# Shaping a minibinder for PBS lyase

The target is a bacterial PBS lyase: MLEKEQAELVAVIADFLEMGHVENIMAMFKQDPALYALSGELLRDERFMVRMGMAVLFEEMMAIRPQEVPLAIPALLPLLAEETPWWRGEAVNLLGIIDTPEALAHLKPLADDPEPQIREMVADILAVS

The starting design is an 84-residue minibinder: MSEIEKLQEFVIERLKKADQKLLFFFLQLADFYREELAKGNIEMIIVGYKIFHDFLDKNREKIGDDRIIELVKKIIDILEEMAK

Folding the sequences together gives this model.
């Protein structure tokens, strides 16, 4: 039952992000930072617009509530272990936006990732940080 | 190849030098363009490109290459003309 309620909430958030309604989701995350725990499920959405909306959300929230965005880190870590480079890249991107020492420490092993695009993303993030 | 596809190549070329995270997104946006174009859904393509353009604006100083933003705007202008 709680998993079903969470899945319904994830679906609503994803629908708003797909439509570009990031401001509504920003208001939700400001009110309830526990929602950052949903970030992994949201990043697994098959719709590109949802995943791009997540990146916009994180960039916007880093500008106004930078201390809360790292709450997403535990939810992102499983994606770093995915077999598909695409999902690893999504998590790498958000961890790079968070840019805290803790986030960057999780990226260091992926400097040796088998996928060249992942190695290039990580190198770029670590060089700027 | 189409005018939009040629502009996409120019954006990709510049992003390779400017920002690998933005390149990651733009490659996916270019795939999205092809998928939605096949469905006839020009309006959703426009939304996606406008969101990406806003993302570029927020990162303008980090990117350091205003031509990228101009090229994406030109893609949006062409798409909006197609949607009329």

All structures and binding outcomes here are computed predictions, and none comes from an experiment.

## Position 48 and the start of helix 2

The first trial changes the binder's glycine 48 to aspartate. According to the prediction, this variant binds far worse than the running best, which for now is the starting design. Gly48, in helix 3, just grazes the target's Met49 and Met52, and with aspartate the binder has no reliable placement. A charged side chain probably fits poorly so close to these nonpolar residues. Glycine stays.

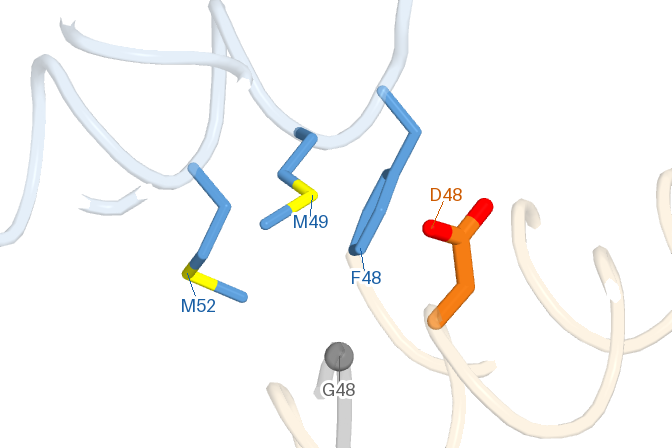
Glycine 48 to aspartate, with the old residue in gray, the new side chain in orange, and the target's Phe48, Met49 and Met52 in blue. The close-ups each come from a single predicted structure, whose polar contacts are dashed; the text counts only contacts that most of the models share.

Next comes phenylalanine 24 to leucine, in the binder's helix 2. The complex is predicted to form far less readily. Phe24 rests against the target's Gly89, Glu90 and Met121, whereas the leucine variant finds no convincing position. Glycine leaves a shallow spot on a helix surface, which a broad ring may cover better than leucine can. Phe24 is kept.

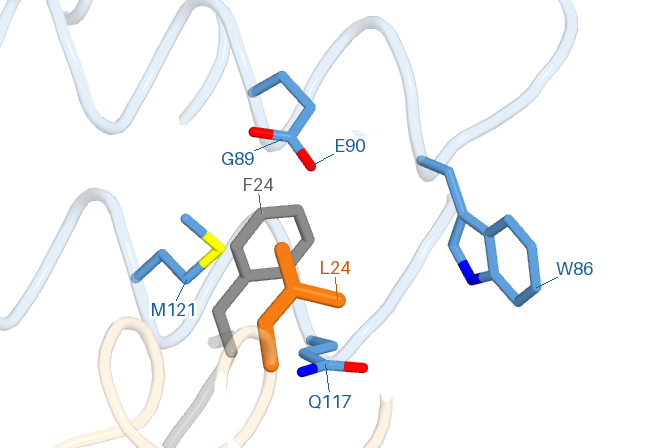
Phenylalanine 24 to leucine, beside the target's Gly89, Glu90 and Met121.

On the same helix, think of lysine 21 to phenylalanine as a large downgrade to predicted binding. Lys21 lies against the target's Asn93 and Ile125. With phenylalanine, the modelled complex is too uncertain to show new contacts, but a rigid, uncharged ring seems a poor match for this partly polar site. The change is dropped.

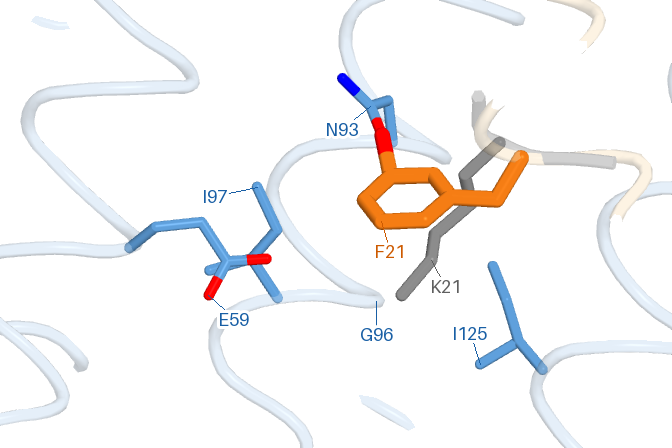
Lysine 21 to phenylalanine, near the target's Glu59, Asn93 and Ile125.

Carrying lysine 21 to arginine, the design is predicted to be a stronger binder than the running best. Arg21 still touches the target's Ile125, and it adds a hydrogen bond to Asn93 and a salt bridge to Glu59. Both side chains are positive, so the gain likely comes from arginine's longer reach and its broad tip, which can engage neighboring partners together. This becomes the running best.

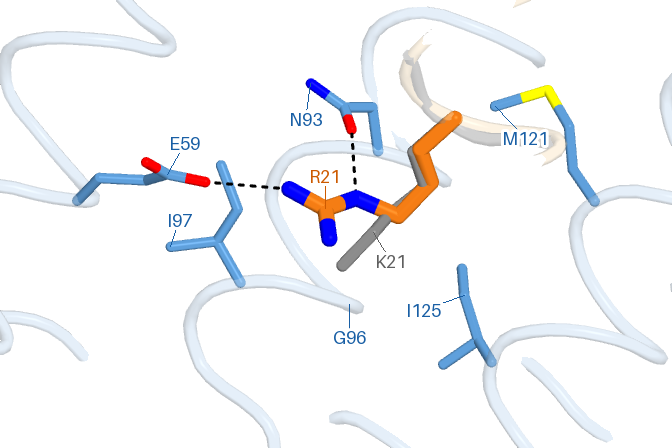
Lysine 21 to arginine, with the target's Glu59, Asn93 and Ile125.

Changing the binder's arginine 21 to histidine is expected to lower affinity sharply. His21 keeps the contact with the target's Ile125 but gives up the bonds to Glu59 and Asn93. Histidine is shorter and usually neutral, so it probably lacks both the reach and the charge for that job. Arg21 remains.

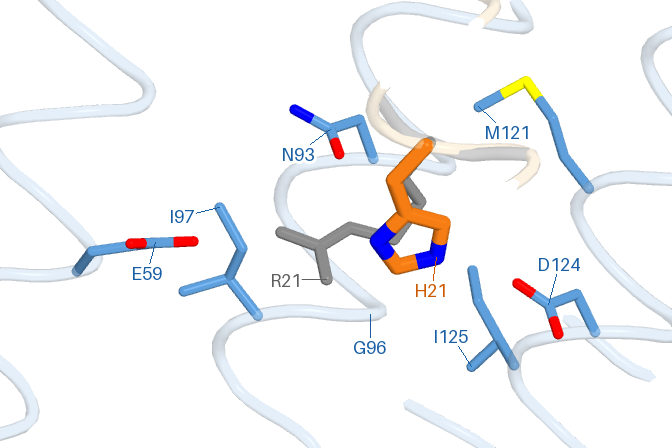
Arginine 21 to histidine, among the target's Glu59, Asn93 and Ile125.

## Along the face of helix 2

The next trial takes the binder's glutamine 28 to valine. The prediction has this variant binding far worse than the running best. Gln28 leans on the target's Phe48 and hydrogen bonds to Arg51, Trp86 and Glu90. Valine's side chain cannot form such bonds, which may be why no dependable bound arrangement emerges. Glutamine is retained.

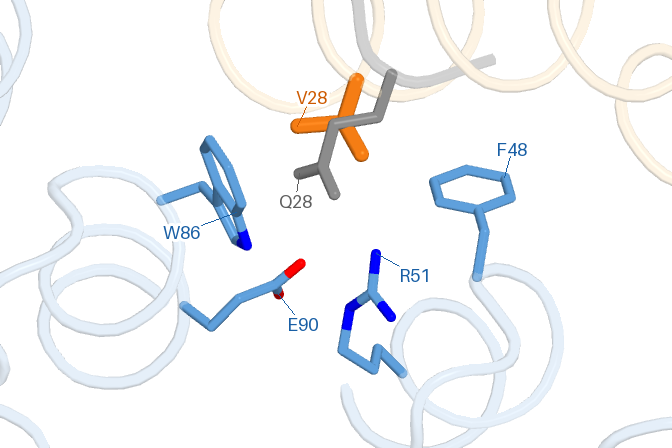
Glutamine 28 to valine, facing the target's Phe48, Arg51, Trp86 and Glu90.

Upon changing the binder's phenylalanine 24 to isoleucine, the modelled complex forms much less readily. Ile24 reaches the target's Met121 but no longer Gly89 or Glu90. Elsewhere, binder Phe25 loses target Phe48, and binder Asp19 moves away from target Asp124. Together with the leucine result, this suggests that being hydrophobic is not enough and that the ring's shape matters. Phe24 stays.

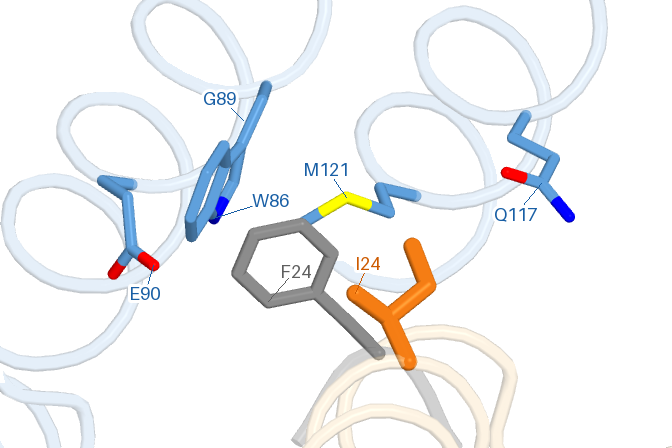
Phenylalanine 24 to isoleucine, with the target's Gly89, Glu90 and Met121.

Think of glutamine 20 to isoleucine in the binder as a downgrade to computed binding. Either residue sits against the target's Glu120, Met121 and Asp124, but isoleucine loses a backbone hydrogen bond to Asp124. Binder Asp19 also leaves that aspartate, and binder Phe55 loses target Ala55. Isoleucine branches right next to the backbone, which may shift how this end of the helix sits. Gln20 is kept.

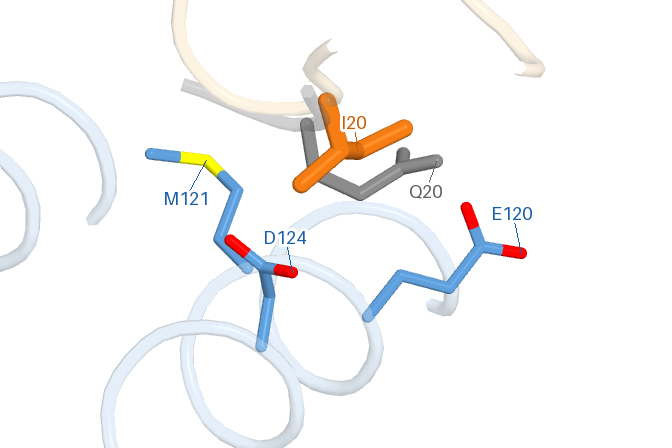
Glutamine 20 to isoleucine, beside the target's Glu120, Met121 and Asp124.

With arginine 21 to glutamate, the design is expected to be a weaker binder than the running best. Glu21 still meets the target's Ile125, but it loses the bonds to Glu59 and Asn93 and brings a negative charge near Asp124, a likely source of repulsion. In helix 3, binder Phe52 gains contact with target Met52 and binder Asn59 hydrogen bonds to target Glu59, while binder Val47 loses target Met49. Those gains may explain why the penalty is milder than with histidine. Arginine stays.

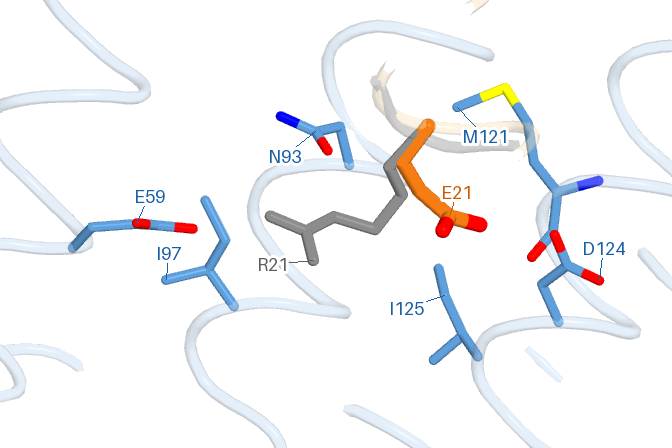
Arginine 21 to glutamate, near the target's Glu59, Asn93, Asp124 and Ile125.

Glutamine 28 to serine in the binder is expected to lower affinity. Ser28 touches the target's Phe48 and Trp86 but makes none of glutamine's hydrogen bonds to Arg51, Trp86 and Glu90. The cost is smaller than with valine, perhaps because a small polar group is tolerated here even when it is too short to bond. Gln28 remains.

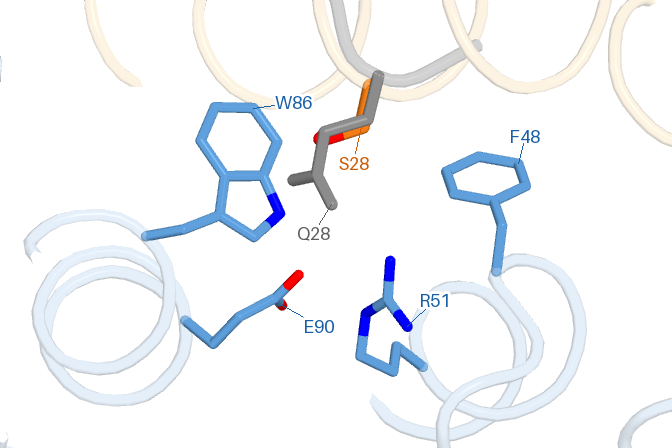
Glutamine 28 to serine, with the target's Phe48, Arg51, Trp86 and Glu90.

## Around the target's Met52 and Asp124

Over in the binder's helix 3, a trial changes phenylalanine 55 to methionine. According to the prediction, this variant binds better than the running best. Phe55 contacts the target's Ala55, Val56 and Glu59, while Met55 keeps Val56 and trades the others for Met52. The flexible chain plausibly settles into this nonpolar patch more comfortably than a rigid ring. Met55 joins Arg21 in the running best.

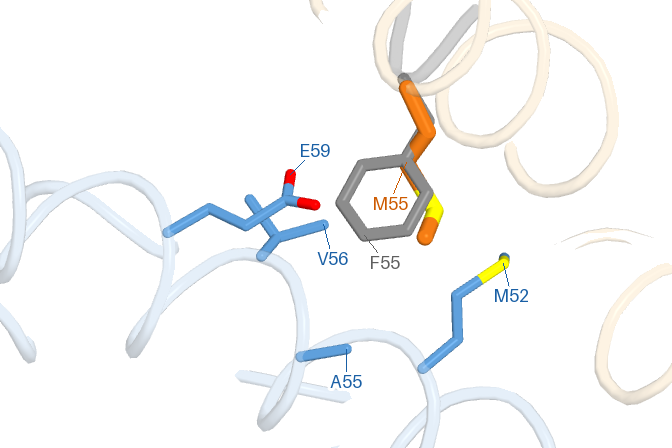
Phenylalanine 55 to methionine, beside the target's Met52, Ala55, Val56 and Glu59.

Upon changing aspartate 19 to asparagine, in the binder loop before helix 2, the complex is predicted to form about as readily. Asp19 sits near the target's similarly charged Asp124, which neutral Asn19 only brushes. Binder Asn59 gains a hydrogen bond to target Glu59, but Arg21 loses target Ile125 and Met55 loses target Val56. Any relief of repulsion seems small or offset, and Asp19 stays.

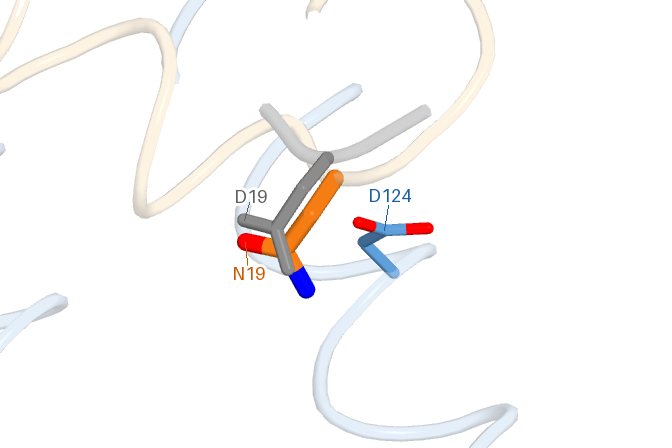
Aspartate 19 to asparagine, next to the target's Asp124.

Consider the binder's glutamine 20 to glutamate a step down in predicted binding. Glu20 preserves the contacts with the target's Glu120, Met121 and Asp124, including the backbone hydrogen bond. However, it places a negative charge beside Glu120, and binder Phe24 loses a contact with target Trp86. Since glutamine and glutamate have nearly the same shape, repulsion is the likely cause. The change is dropped.

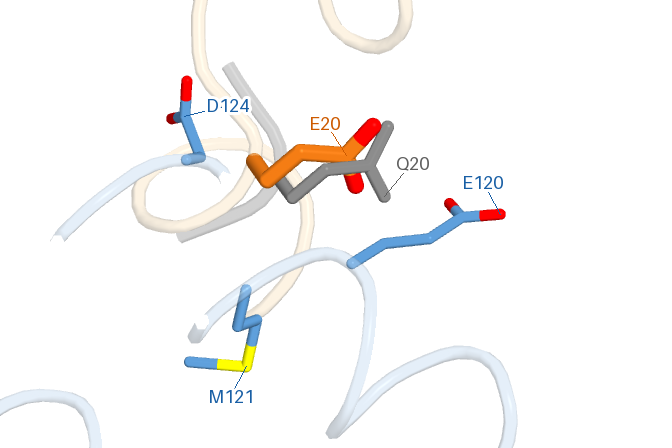
Glutamine 20 to glutamate, facing the target's Glu120, Met121 and Asp124.

Carrying phenylalanine 25 to isoleucine in helix 2, the binder is predicted to hold the target more strongly than the running best. Ile25 keeps the ring's contacts with the target's Phe48 and Met52 and lets go of Ala55 and Asn93. Binder Arg21 shifts from target Ile125 to Ile97, and binder Asn59 gains a hydrogen bond to target Glu59. The smaller side chain may let its neighbors seat better, even though it touches less itself. Ile25 is carried forward.

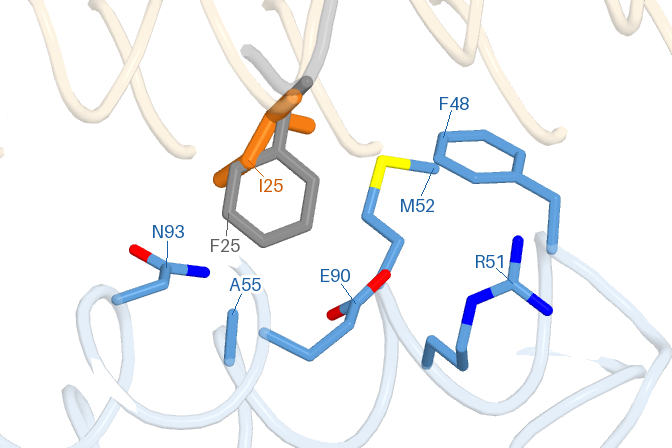
Phenylalanine 25 to isoleucine, among the target's Phe48, Met52, Ala55 and Asn93.

Aspartate 19 to glutamate in the binder is expected to leave affinity about where it is. The longer side chain still holds a negative charge near the target's Asp124. Taken with the asparagine trial, this suggests that the loop position has little influence, however unfavorable the pairing looks. Asp19 is retained.

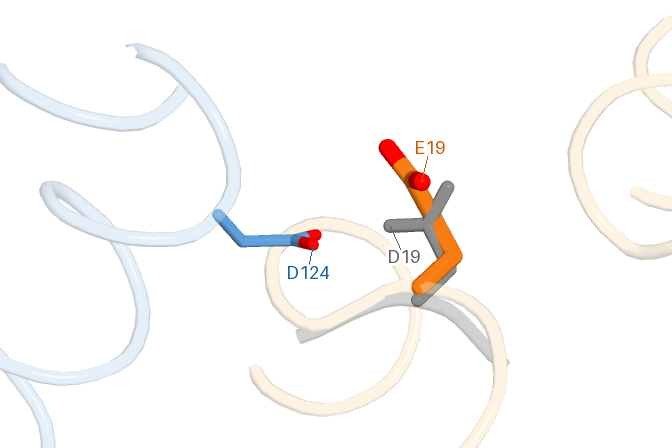
Aspartate 19 to glutamate, with the target's Asp124.

## Helix 3 and the acidic patches

The next trial changes the binder's asparagine 59 to serine. By the prediction, this variant binds far worse than the running best. Asn59 hydrogen bonds to the target's Glu59, whereas the shorter serine makes no lasting contact. Losing the bond probably contributes, but the contacts do not fully explain so large a drop, since earlier designs manage without it. Asn59 stays.

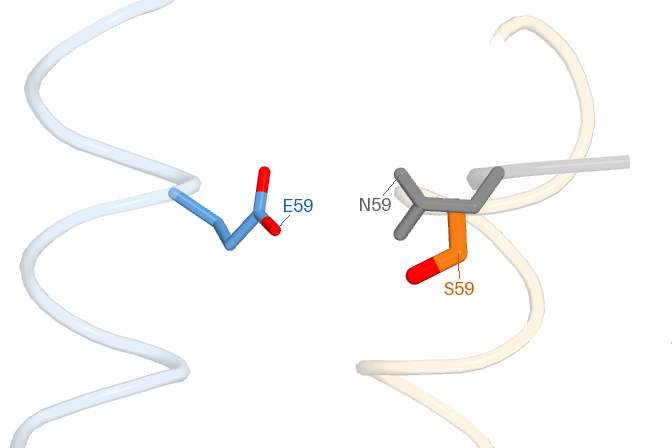
Asparagine 59 to serine, opposite the target's Glu59.

With phenylalanine 52 to tryptophan in the binder's helix 3, the modelled complex forms about as readily as before. In the running best, Phe52 only skims the target's Met52, and the larger Trp52 presses against it. Meanwhile, binder Met55 loses that same methionine, and Arg21 moves from target Ile97 back to Ile125. The new contact appears to be an exchange with no net gain, and Phe52 remains.

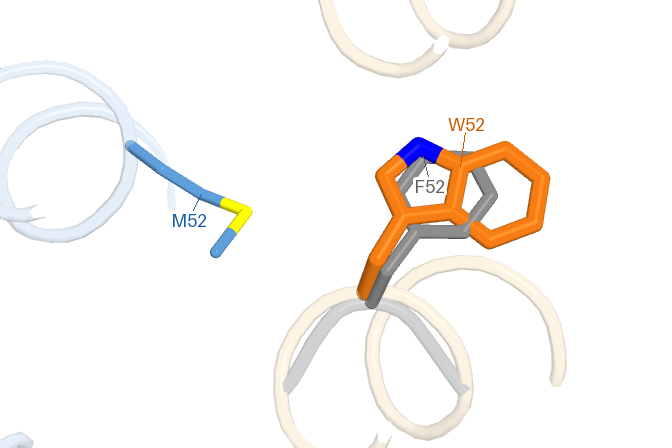
Phenylalanine 52 to tryptophan, beside the target's Met52.

Back in the binder's helix 2, think of glutamine 20 to leucine as neutral for predicted binding. Leu20 keeps the contacts with the target's Glu120, Met121 and Asp124, along with the backbone hydrogen bond. A polar side chain thus seems unnecessary here. Leucine is uncharged, unlike glutamate, and branches farther from the backbone than isoleucine, which may be why it is tolerated. The running best keeps Gln20.

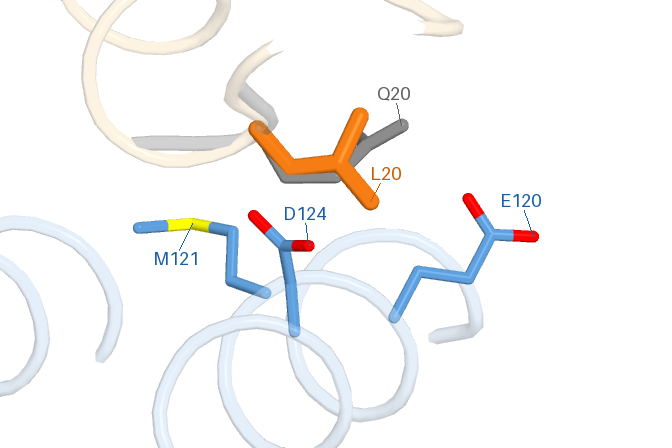
Glutamine 20 to leucine, with the target's Glu120, Met121 and Asp124.

Carrying methionine 55 to arginine, the design is predicted to bind about as well as the running best. Arg55 stays against the target's Val56, leaves Met52 and forms salt bridges with Glu59 and Glu60. At the same time, binder Asn59 loses its hydrogen bond to target Glu59. The new charge pairs seem to roughly repay what is lost, and Met55 stays.

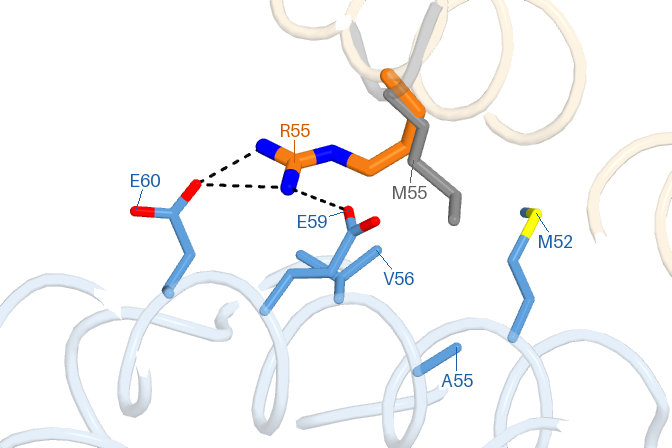
Methionine 55 to arginine, near the target's Met52, Val56, Glu59 and Glu60.

## The whole interface

The best design of the series combines lysine 21 to arginine, phenylalanine 25 to isoleucine and phenylalanine 55 to methionine. It is predicted to bind far better than the start, and its interface is modelled with confidence.

Its sequence is: MSEIEKLQEFVIERLKKADQRLLFIFLQLADFYREELAKGNIEMIIVGYKIFHDMLDKNREKIGDDRIIELVKKIIDILEEMAK

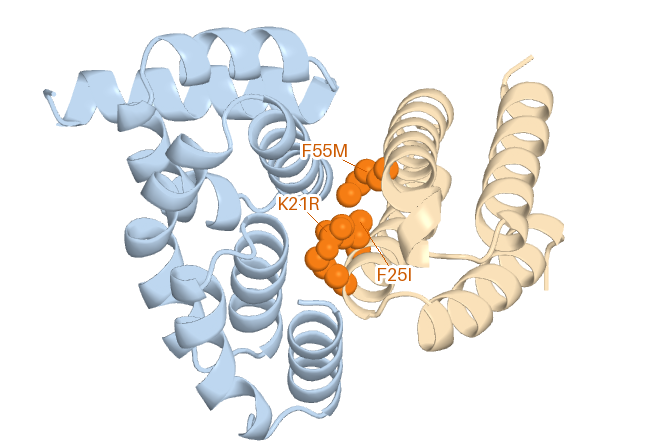
The final complex, with the target in pale blue, the binder in pale orange, and the side chains that differ from the start as orange spheres.

On the binder's helix 2, the predictions favor an aromatic ring at position 24 over the target's Gly89, Glu90 and Met121, and a glutamine at 28 that can hydrogen bond to the target's Arg51 and Glu90. At 21 they favor arginine, linking the target's Glu59 and Asn93. Position 20 accepts glutamine or leucine, both uncharged and both keeping the backbone bond to the target's Asp124.

The target's nonpolar patch of Phe48, Met49, Met52 and Val56 is covered by the binder's Ile25, Leu29, Phe32, Met44, Val47, Ile51 and Met55. Of these, only positions 25 and 55 are varied, and both are predicted to do better with a slimmer side chain than phenylalanine, with arginine matching methionine at 55. Farther along helix 3, Lys58 pairs with the target's Glu60, and asparagine is favored over serine at 59, facing the target's Glu59.

The predictions argue against acidic side chains at binder positions 20, 21 and 48, rings at 21, isoleucine at 20, branched aliphatic residues at 24 and short residues at 28. They favor a binder that fits the nonpolar patch without excess bulk and meets the surrounding acidic residues with amides and positive charges long enough to reach them.